# Side-chain swaps in an antibody Fv against ClpS

The target was the ATP-dependent Clp protease adapter protein ClpS from Herpetosiphon.

Target sequence: MNTRRDVATAEPQTTTDVELDFITLSDEELEKPYRVILQNDDITPMEVVVWVLEKVFEQSFEQAKRIMIEAHVKGHALVTILPFKEASARVYSAQSRARDMGFPLVLFLEPDF

Starting Fv, with each chain numbered sequentially: VH: QVQLQESGPGLVKPSETLSLTCTVSGFSLRTLGLHWVRQAPGKGLEWLGVINHNGPEFYNTPFTSRLTISVDTSKNQFSLKLSSVTAADTAVYYCARNNETAIDHWGQGTLVTVSS VL: EIVLTQSPDFQSVTPKEKVTITCRASQSVNKVLHWYQQKPDQSPKLLIKHASEPVSGIPSRFSGSGSGTDFTLTINSLEAEDAATYYCQQAKRFPFTFGQGTKLEIK

Modelled complex:
Amino acid sequence: MNTRRDVATAEPQTTTDVELDFITLSDEELEKPYRVILQNDDITPMEVVVWVLEKVFEQSFEQAKRIMIEAHVKGHALVTILPFKEASARVYSAQSRARDMGFPLVLFLEPDF
Amino acid sequence: QVQLQESGPGLVKPSETLSLTCTVSGFSLRTLGLHWVRQAPGKGLEWLGVINHNGPEFYNTPFTSRLTISVDTSKNQFSLKLSSVTAADTAVYYCARNNETAIDHWGQGTLVTVSS
Amino acid sequence: EIVLTQSPDFQSVTPKEKVTITCRASQSVNKVLHWYQQKPDQSPKLLIKHASEPVSGIPSRFSGSGSGTDFTLTINSLEAEDAATYYCQQAKRFPFTFGQGTKLEIK
């Protein structure tokens, strides 16, 4: 199992690690569609969640509000569907921006295949 | 040791801009939310806003047109500018930081009096 | 805006007594409610975070409870040094808001 795919899961990575991960994964795996899921955490202010969805996932203000409300009500919500490479990078960015304000925001990936 | 210290003029004339600076040490301005809170004499605490060095910024609703918070990470400072001040803006001003949502460290506070 | 209402506004208390201060939110803040102590001419100091989590360096006589809209700060055996104003604060929504404060004095 050491085909340089040991970091293909949705763990946060630096930009440098993301570039190295692209080198170690097959092109087919990097392009598979993944659902980006927002997890409700009950700590991060709702306005920060909306800001992250707008800034990192390019959701309109109204779309971001609906996603945030769904996560609050149901415990999680679908944000968007993206190829694994892009999904991983945007999840890492979203979580890093929230951490830069001291908030424990979590998103995760699920296969959409 | 985490420290925050406010500085700026203690007296500001009505209609002018109140300008304060918070100098920090013992933590990185890049890692947490940076807040301004004020307290009018004999009154309670009023949250003004928060900034992170990489955006976002959030301001309390009455202040959205007059208040700017900014960060200078190279100087370990963040600042407040409140324009068009009146006597109602006389208060002790605190800079502070959060960890998660709790404000765990506060500056000593500086009194700003708005008077002609 | 979430309004926090504390009770009582003022209380004169004897050392060693148990003191309770309540905070009621106009809408649910889950557990994202914090308590601060402010002594005269000093900055606020964080006492309890997330309704009930202890803060390092705070005496164990301070405890907090509650969730949703109703919260309580308890001082189990009041010391003279506990004379101060106490504030609750929610951070579930912006703007962050504070209760109006509860002033404790020593008889």

Every structure and every effect on binding described here came from computation, and none was measured.

## 1. L:R93K

The first mutant carried L:R93K in CDR-L3 (L: marks the Fv's light chain and H: its heavy chain, while target residues have no prefix), and predicted binding was greatly reduced. In the starting design, the arginine lay against target M46 and E47 and formed a salt bridge with E47. With lysine there, the Fv could not be placed on the target with confidence.

Lysine keeps the charge, so charge alone was apparently insufficient. The longer reach of arginine and its flat guanidinium group may have mattered as well. The starting design remained the running best.

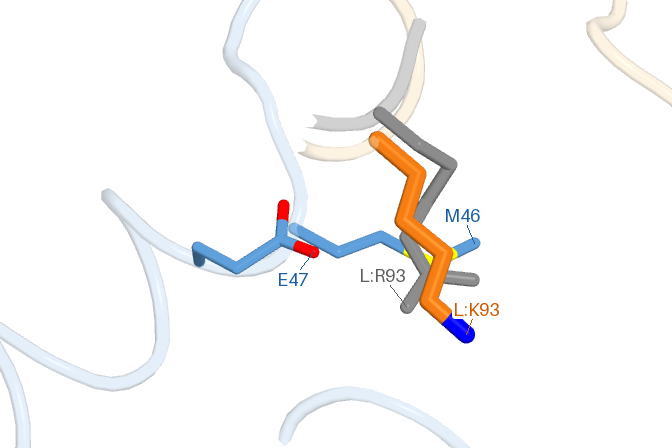
L:R93K is shown beside target M46 and E47, with the old side chain in gray, the new one in orange and the target residues in blue. These views use one predicted model apiece and draw its polar contacts as dashes; some don't hold up in repeat predictions, and the text doesn't count them.

## 2. H:T101L

The calculation strongly disfavored H:T101L in CDR-H3. The threonine had rested against I43 and F103, both in target loops. Leucine might seem a good partner for such hydrophobic neighbors, but it is larger and branches farther from the backbone, and it may not have fitted. The mutant gave no reliable pose in which to check this, and it was dropped.

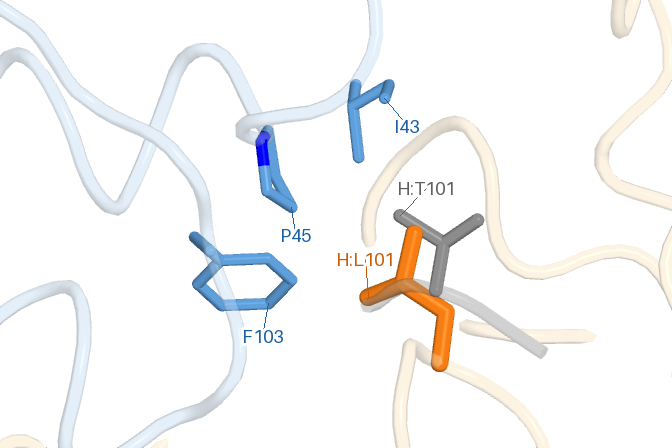
H:T101L is shown with target I43, P45 and F103.

## 3. H:F58T

With H:F58T in CDR-H2, predicted binding was sharply reduced. The phenylalanine ring had covered E47 and V48 on a target helix, and the threonine mutant had no well-defined binding mode. A short, polar side chain probably could not span the gap that the ring had filled. H:F58 was kept.

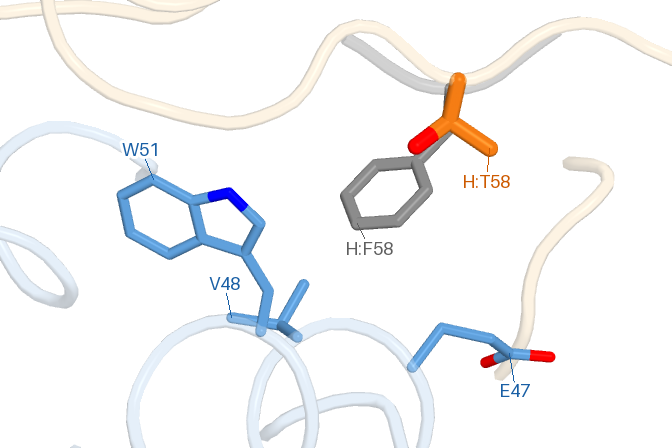
H:F58T is shown next to target E47, V48 and W51.

## 4. H:E100K/L:R93L

The double swap H:E100K/L:R93L, which altered both CDR3 loops, was heavily disfavored by the calculation. H:E100 had made a backbone-to-backbone hydrogen bond with target G102, while L:R93 had supplied the salt bridge to E47 and the packing against M46 and E47. No trustworthy complex emerged for the mutant.

Leucine cannot form that salt bridge. The charge reversal at H:100 was harder to judge, because a main-chain bond need not depend on the side chain. The harm could not be divided between the swaps, and neither was carried forward.

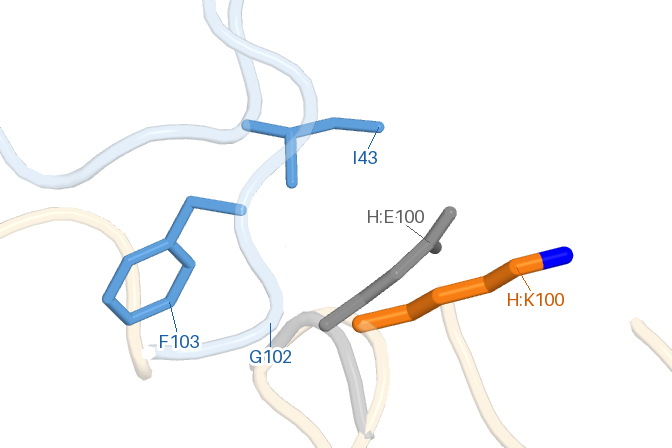
H:E100K is shown near target I43, G102 and F103, with the mutant laid onto the earlier design's pose.

## 5. H:P56F/H:N98Q

Predicted binding was improved by H:P56F/H:N98Q. In CDR-H2, the proline had touched target W51 and M101, and the phenylalanine kept those partners while also reaching V48. An aromatic ring is well suited to such a hydrophobic patch of helical side chains. In CDR-H3, the glutamine made a hydrogen bond to the M101 backbone, as the shorter asparagine had done.

Contacts shifted elsewhere too. H:N54 gained a hydrogen bond to D100, L:N30 gained one to the D42 backbone, and L:V32 came against I43. In exchange, H:N52 stopped packing against D100, H:F58 left V48, and the main-chain bond between H:E100 and G102 disappeared. The larger ring is a tempting explanation for the gain, but neither swap was tested alone. Both went into the new running best.

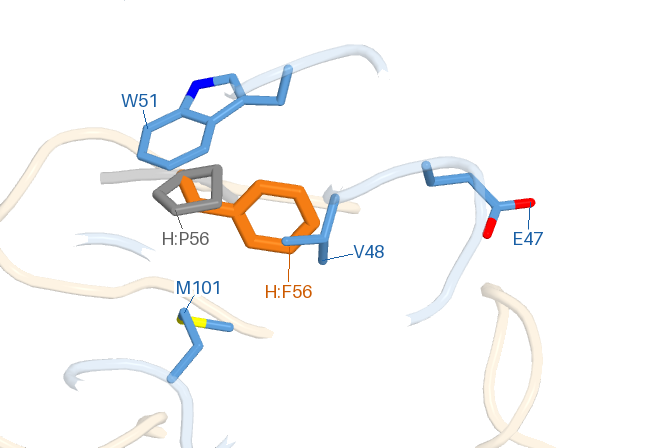
H:P56F is shown among target E47, V48, W51 and M101.

## 6. L:F94R

Made on this new background, L:F94R in CDR-L3 greatly reduced predicted binding. The phenylalanine had sat against target P45 and E47, with a backbone hydrogen bond to E47. The arginine mutant could not be docked with any certainty. Although an acidic residue lay close by, a flexible, charged side chain seemed to be a poor substitute for the ring, and the swap was discarded.

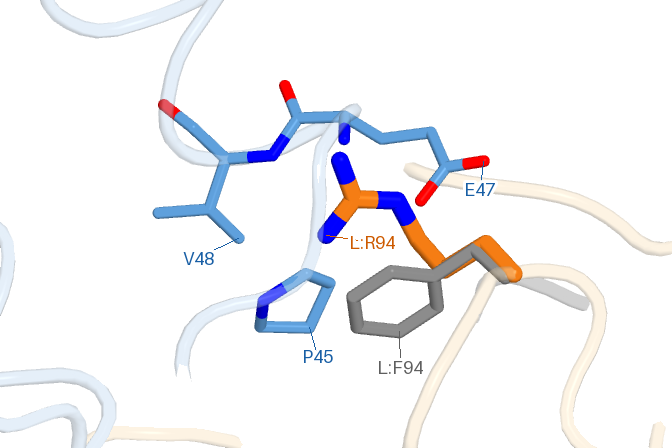
L:F94R is overlaid on the earlier design's pose, with target P45, E47 and V48.

## 7. H:N52Y

The calculation favored H:N52Y in CDR-H2. In the running best, the asparagine packed against target M101, and the tyrosine did the same. The visible changes were in its neighbors: H:N54 traded its hydrogen bond to D100 for one to the R97 backbone and also came against M101, while H:F56 extended its contact to E47.

The bulkier ring may have covered the methionine better and helped seat the loop against the target helices. H:N52Y joined H:P56F/H:N98Q in the running best.

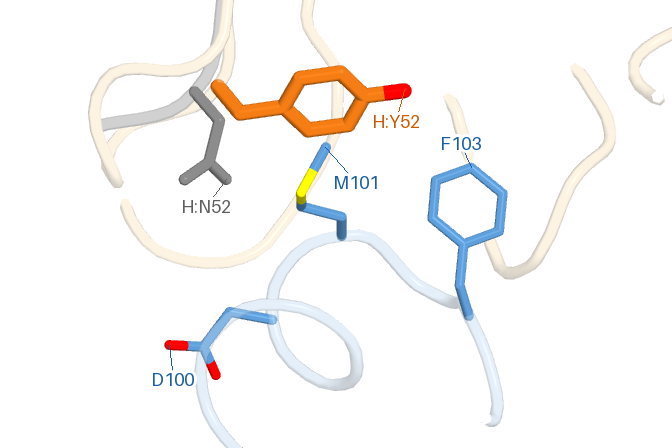
H:N52Y is shown with target D100, M101 and F103.

## 8. L:R93Y

Predicted binding was reduced in the L:R93Y mutant. Where arginine had lain along M46 and E47 and paired with the E47 carboxylate, tyrosine only grazed E47. H:F58 also lost its contact with E47, and L:K92 its contact with I43. A rigid, neutral ring apparently replaced neither the charge nor the packing, so the arginine stayed.

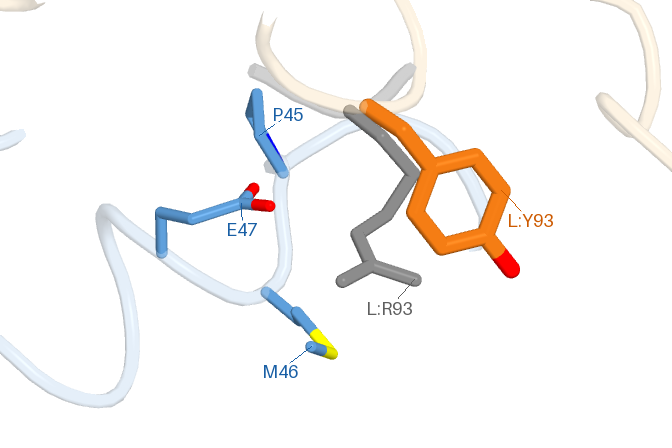
L:R93Y is shown beside target P45, M46 and E47.

## 9. L:F94W

The swap L:F94W was strongly disfavored by the calculation. The original residue had packed against P45 and E47 and made a backbone hydrogen bond to E47, whereas the tryptophan mutant yielded no dependable pose. Being aromatic was evidently not enough, and the indole may have been too large for the site. The running best kept L:F94.

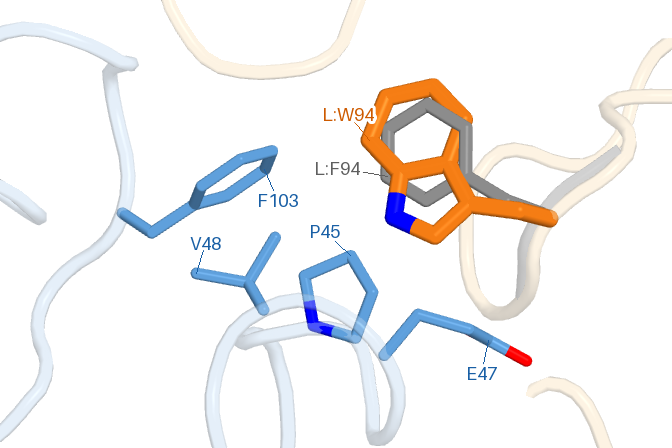
L:F94W is superposed on the earlier design's pose, with target P45, E47, V48 and F103.

## 10. L:P54L

L:P54L in CDR-L2 left predicted binding essentially unchanged. Neither proline nor leucine made a persistent contact with the target, so the added hydrophobic surface presumably had nothing to act on. The swap was not retained.

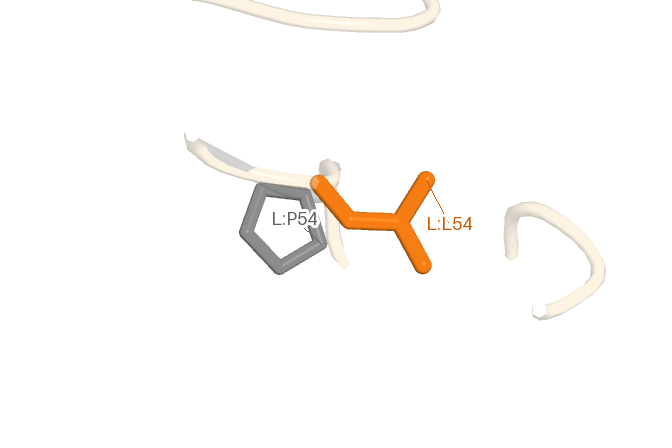
L:P54L is shown with no target residue near enough to be drawn.

## 11. L:K92H

The calculation was largely indifferent to L:K92H in CDR-L3. Lysine had lain against D42 and I43 and made a hydrogen bond to the T44 backbone. Histidine still touched I43 and bonded to the backbone of that residue instead, while H:F56 and H:F58 both lost contact with E47.

This target loop seemed able to offer a backbone partner to either polar side chain. With no clear gain, the running best kept its lysine.

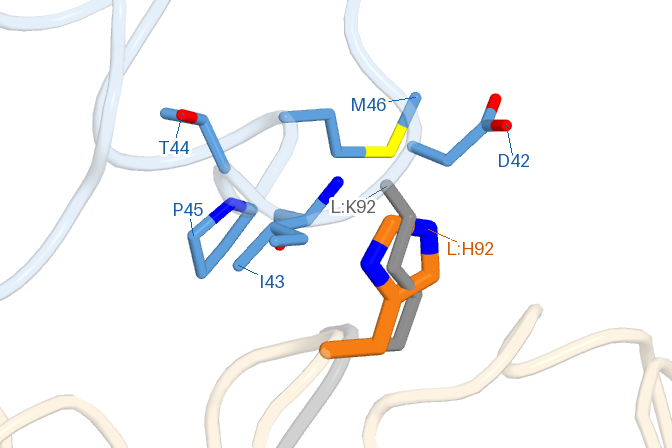
L:K92H is shown along target D42, I43, T44, P45 and M46.

## 12. H:T31A

Predicted binding was about the same after H:T31A in CDR-H1. The threonine had only brushed target D100, and so did the alanine. Its hydroxyl and methyl groups probably contributed little at this edge of the interface, and the running best stayed as it was.

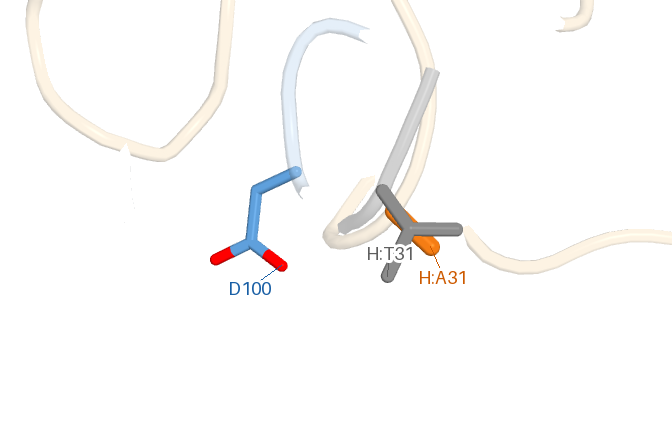
H:T31A is shown near target D100.

## 13. H:Q98M

A large reduction in predicted binding followed H:Q98M. The glutamine had been hydrogen-bonded to the M101 backbone, whereas methionine found no lasting contact with the target. The losses spread further, as H:F58 came away from E47 and L:K92 stopped packing against D42 and I43.

Methionine is about as long as glutamine but lacks its amide, which suggests that the hydrogen bond mattered more than filling the space. The glutamine was retained.

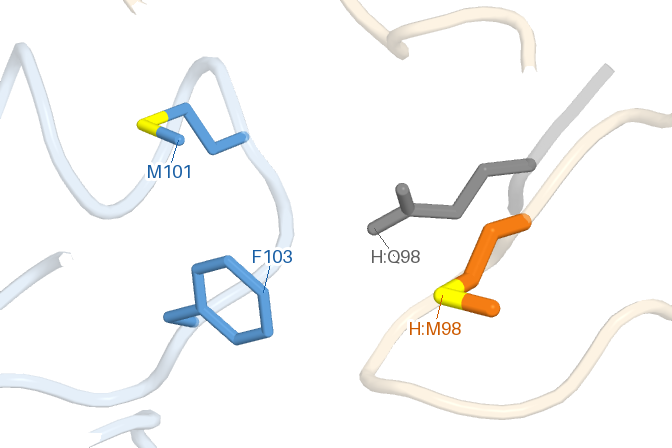
H:Q98M is shown with target M101 and F103.

## 14. L:R93L

Tested on its own, L:R93L was disfavored by the calculation and was not kept. Leucine still packed against E47, but the salt bridge and the M46 contact were gone. As with tyrosine at this position, H:F58 lost E47 and L:K92 lost I43. Hydrophobic contact seemed to cover only part of the arginine's role.

The penalty was milder than in mutant 4, but the background had changed in between, so the difference could not be assigned to H:E100K.

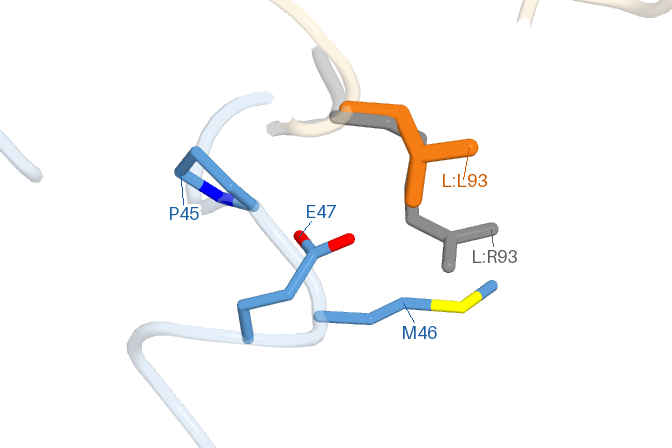
L:R93L is shown next to target P45, M46 and E47.

## 15. L:F94H

For L:F94H, predicted binding was severely reduced, and the swap was set aside. The phenylalanine's contacts with P45 and E47 gave way to a complex too uncertain to interpret. Histidine is flat too, but it is smaller and more polar. Taken with the arginine and tryptophan mutants, this suggested that the site needed both the size and the nonpolar character of a phenyl ring.

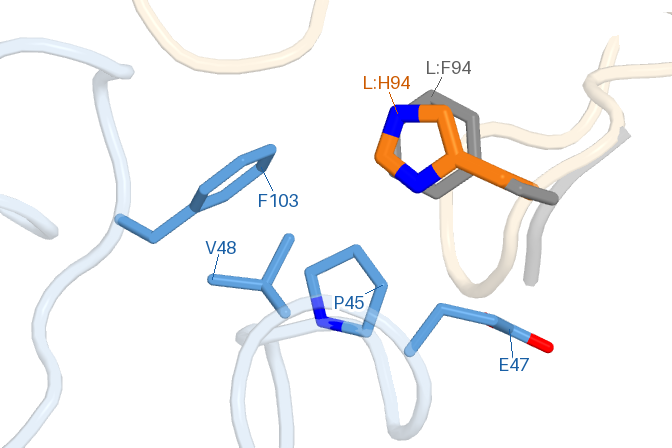
L:F94H is laid onto the earlier design's pose, with target P45, E47, V48 and F103.

## 16. H:L32H

The CDR-H1 swap H:L32H improved predicted binding. Although H:L32 had made a main-chain hydrogen bond with target D100 in the starting design, it only skimmed that residue in the running best, and the histidine did likewise. The only change elsewhere was that H:F58 lost its contact with E47.

The contacts did not explain the gain. A polar ring may be more comfortable than leucine near an aspartate, but that is conjecture. H:L32H was carried into the running best.

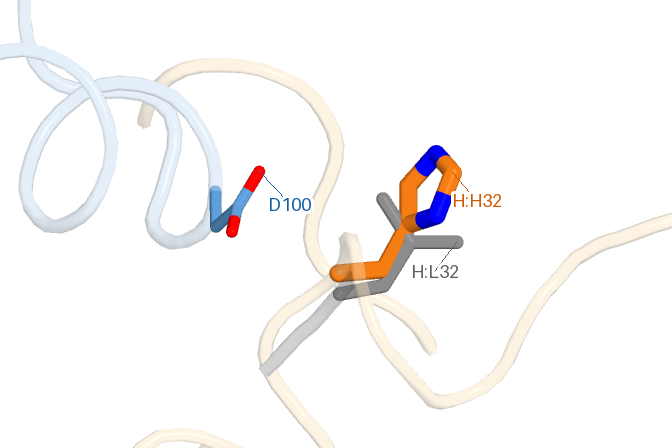
H:L32H is shown beside target D100.

## 17. H:G55A

H:G55A in CDR-H2 was neither clearly favored nor disfavored by the calculation. Glycine had scarcely reached W51, and the new methyl group packed against both W51 and M101. Next to it, however, H:N54 lost its own packing against those residues, along with its hydrogen bond to the R97 backbone. The gains and losses appeared to cancel, and the glycine stayed.

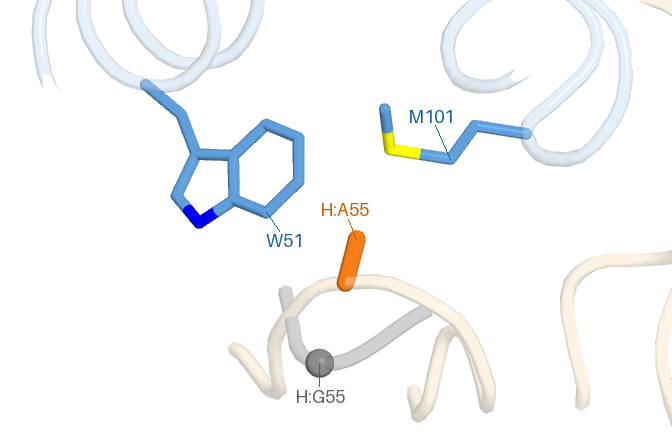
H:G55A is shown with target W51 and M101.

## 18. H:Q98I/L:R93Y

Together, H:Q98I/L:R93Y greatly reduced predicted binding. Isoleucine lost the hydrogen bond to the M101 backbone and made no stable contact in its place. Tyrosine lay against M46 but gave up both the packing and the salt bridge with E47. H:F56 also left E47, and L:N30 lost its packing and hydrogen bond at D42.

L:R93Y alone had done less harm on an earlier background, so removing the H:Q98 amide probably added to the penalty, in line with the methionine mutant. Neither swap was adopted.

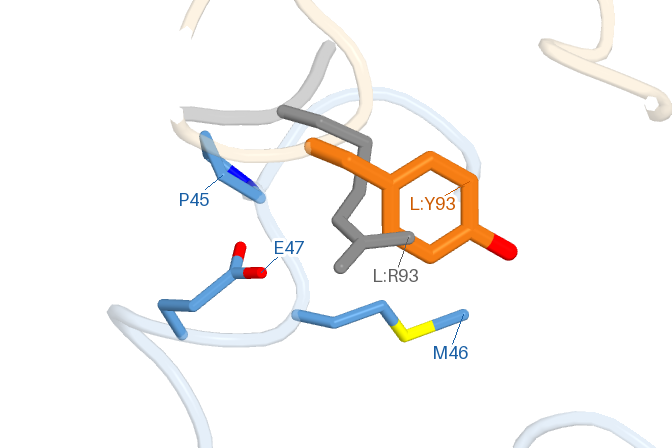
L:R93Y from this double mutant is shown with target P45, M46 and E47.

## The resulting design

The best design overall was mutant 16, which carried H:L32H/H:N52Y/H:P56F/H:N98Q with the light chain unaltered. Its predicted binding was greatly improved over the start, and its interface was modelled with confidence.

Final Fv: VH: QVQLQESGPGLVKPSETLSLTCTVSGFSLRTHGLHWVRQAPGKGLEWLGVIYHNGFEFYNTPFTSRLTISVDTSKNQFSLKLSSVTAADTAVYYCARQNETAIDHWGQGTLVTVSS VL: EIVLTQSPDFQSVTPKEKVTITCRASQSVNKVLHWYQQKPDQSPKLLIKHASEPVSGIPSRFSGSGSGTDFTLTINSLEAEDAATYYCQQAKRFPFTFGQGTKLEIK

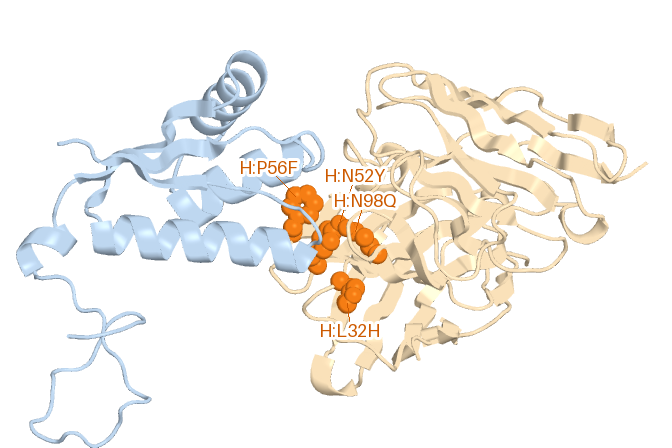
The whole final complex is shown with the target in pale blue, the Fv in pale orange and the side chains that differ from the start as orange spheres.

## What this target wants from a binder

On the heavy chain, the predictions favored aromatic side chains against the target's hydrophobic helical patch, with H:Y52 on M101 and H:F56 across E47, V48, W51 and M101. Beside them, amide residues bonded to the target backbone, H:N54 at R97 and H:Q98 at M101. H:F56 and H:Q98 were introduced only as a pair, although replacing the glutamine alone with methionine was very costly. Histidine was favored over leucine at H:32, for no evident structural reason.

On the light chain, the calculation favored keeping arginine at L:93, for its salt bridge to E47 and its packing along M46 and E47, and phenylalanine at L:94, against P45 and E47. L:N30, L:V32 and L:K92 met the target loop from D42 to T44, where L:92 also accepted histidine.

The predictions argued against lysine, leucine or tyrosine at L:93, against arginine, tryptophan or histidine at L:94, and against nonpolar side chains at H:98. In the starting design, they also disfavored shrinking H:F58 to threonine or enlarging H:T101 to leucine. The swaps at H:31, H:55 and L:54 made little difference. Overall, the calculation favored an Fv that covered the patch around M101 with aromatic rings, kept an amide on the M101 backbone and left the arginine and phenylalanine at E47 in place.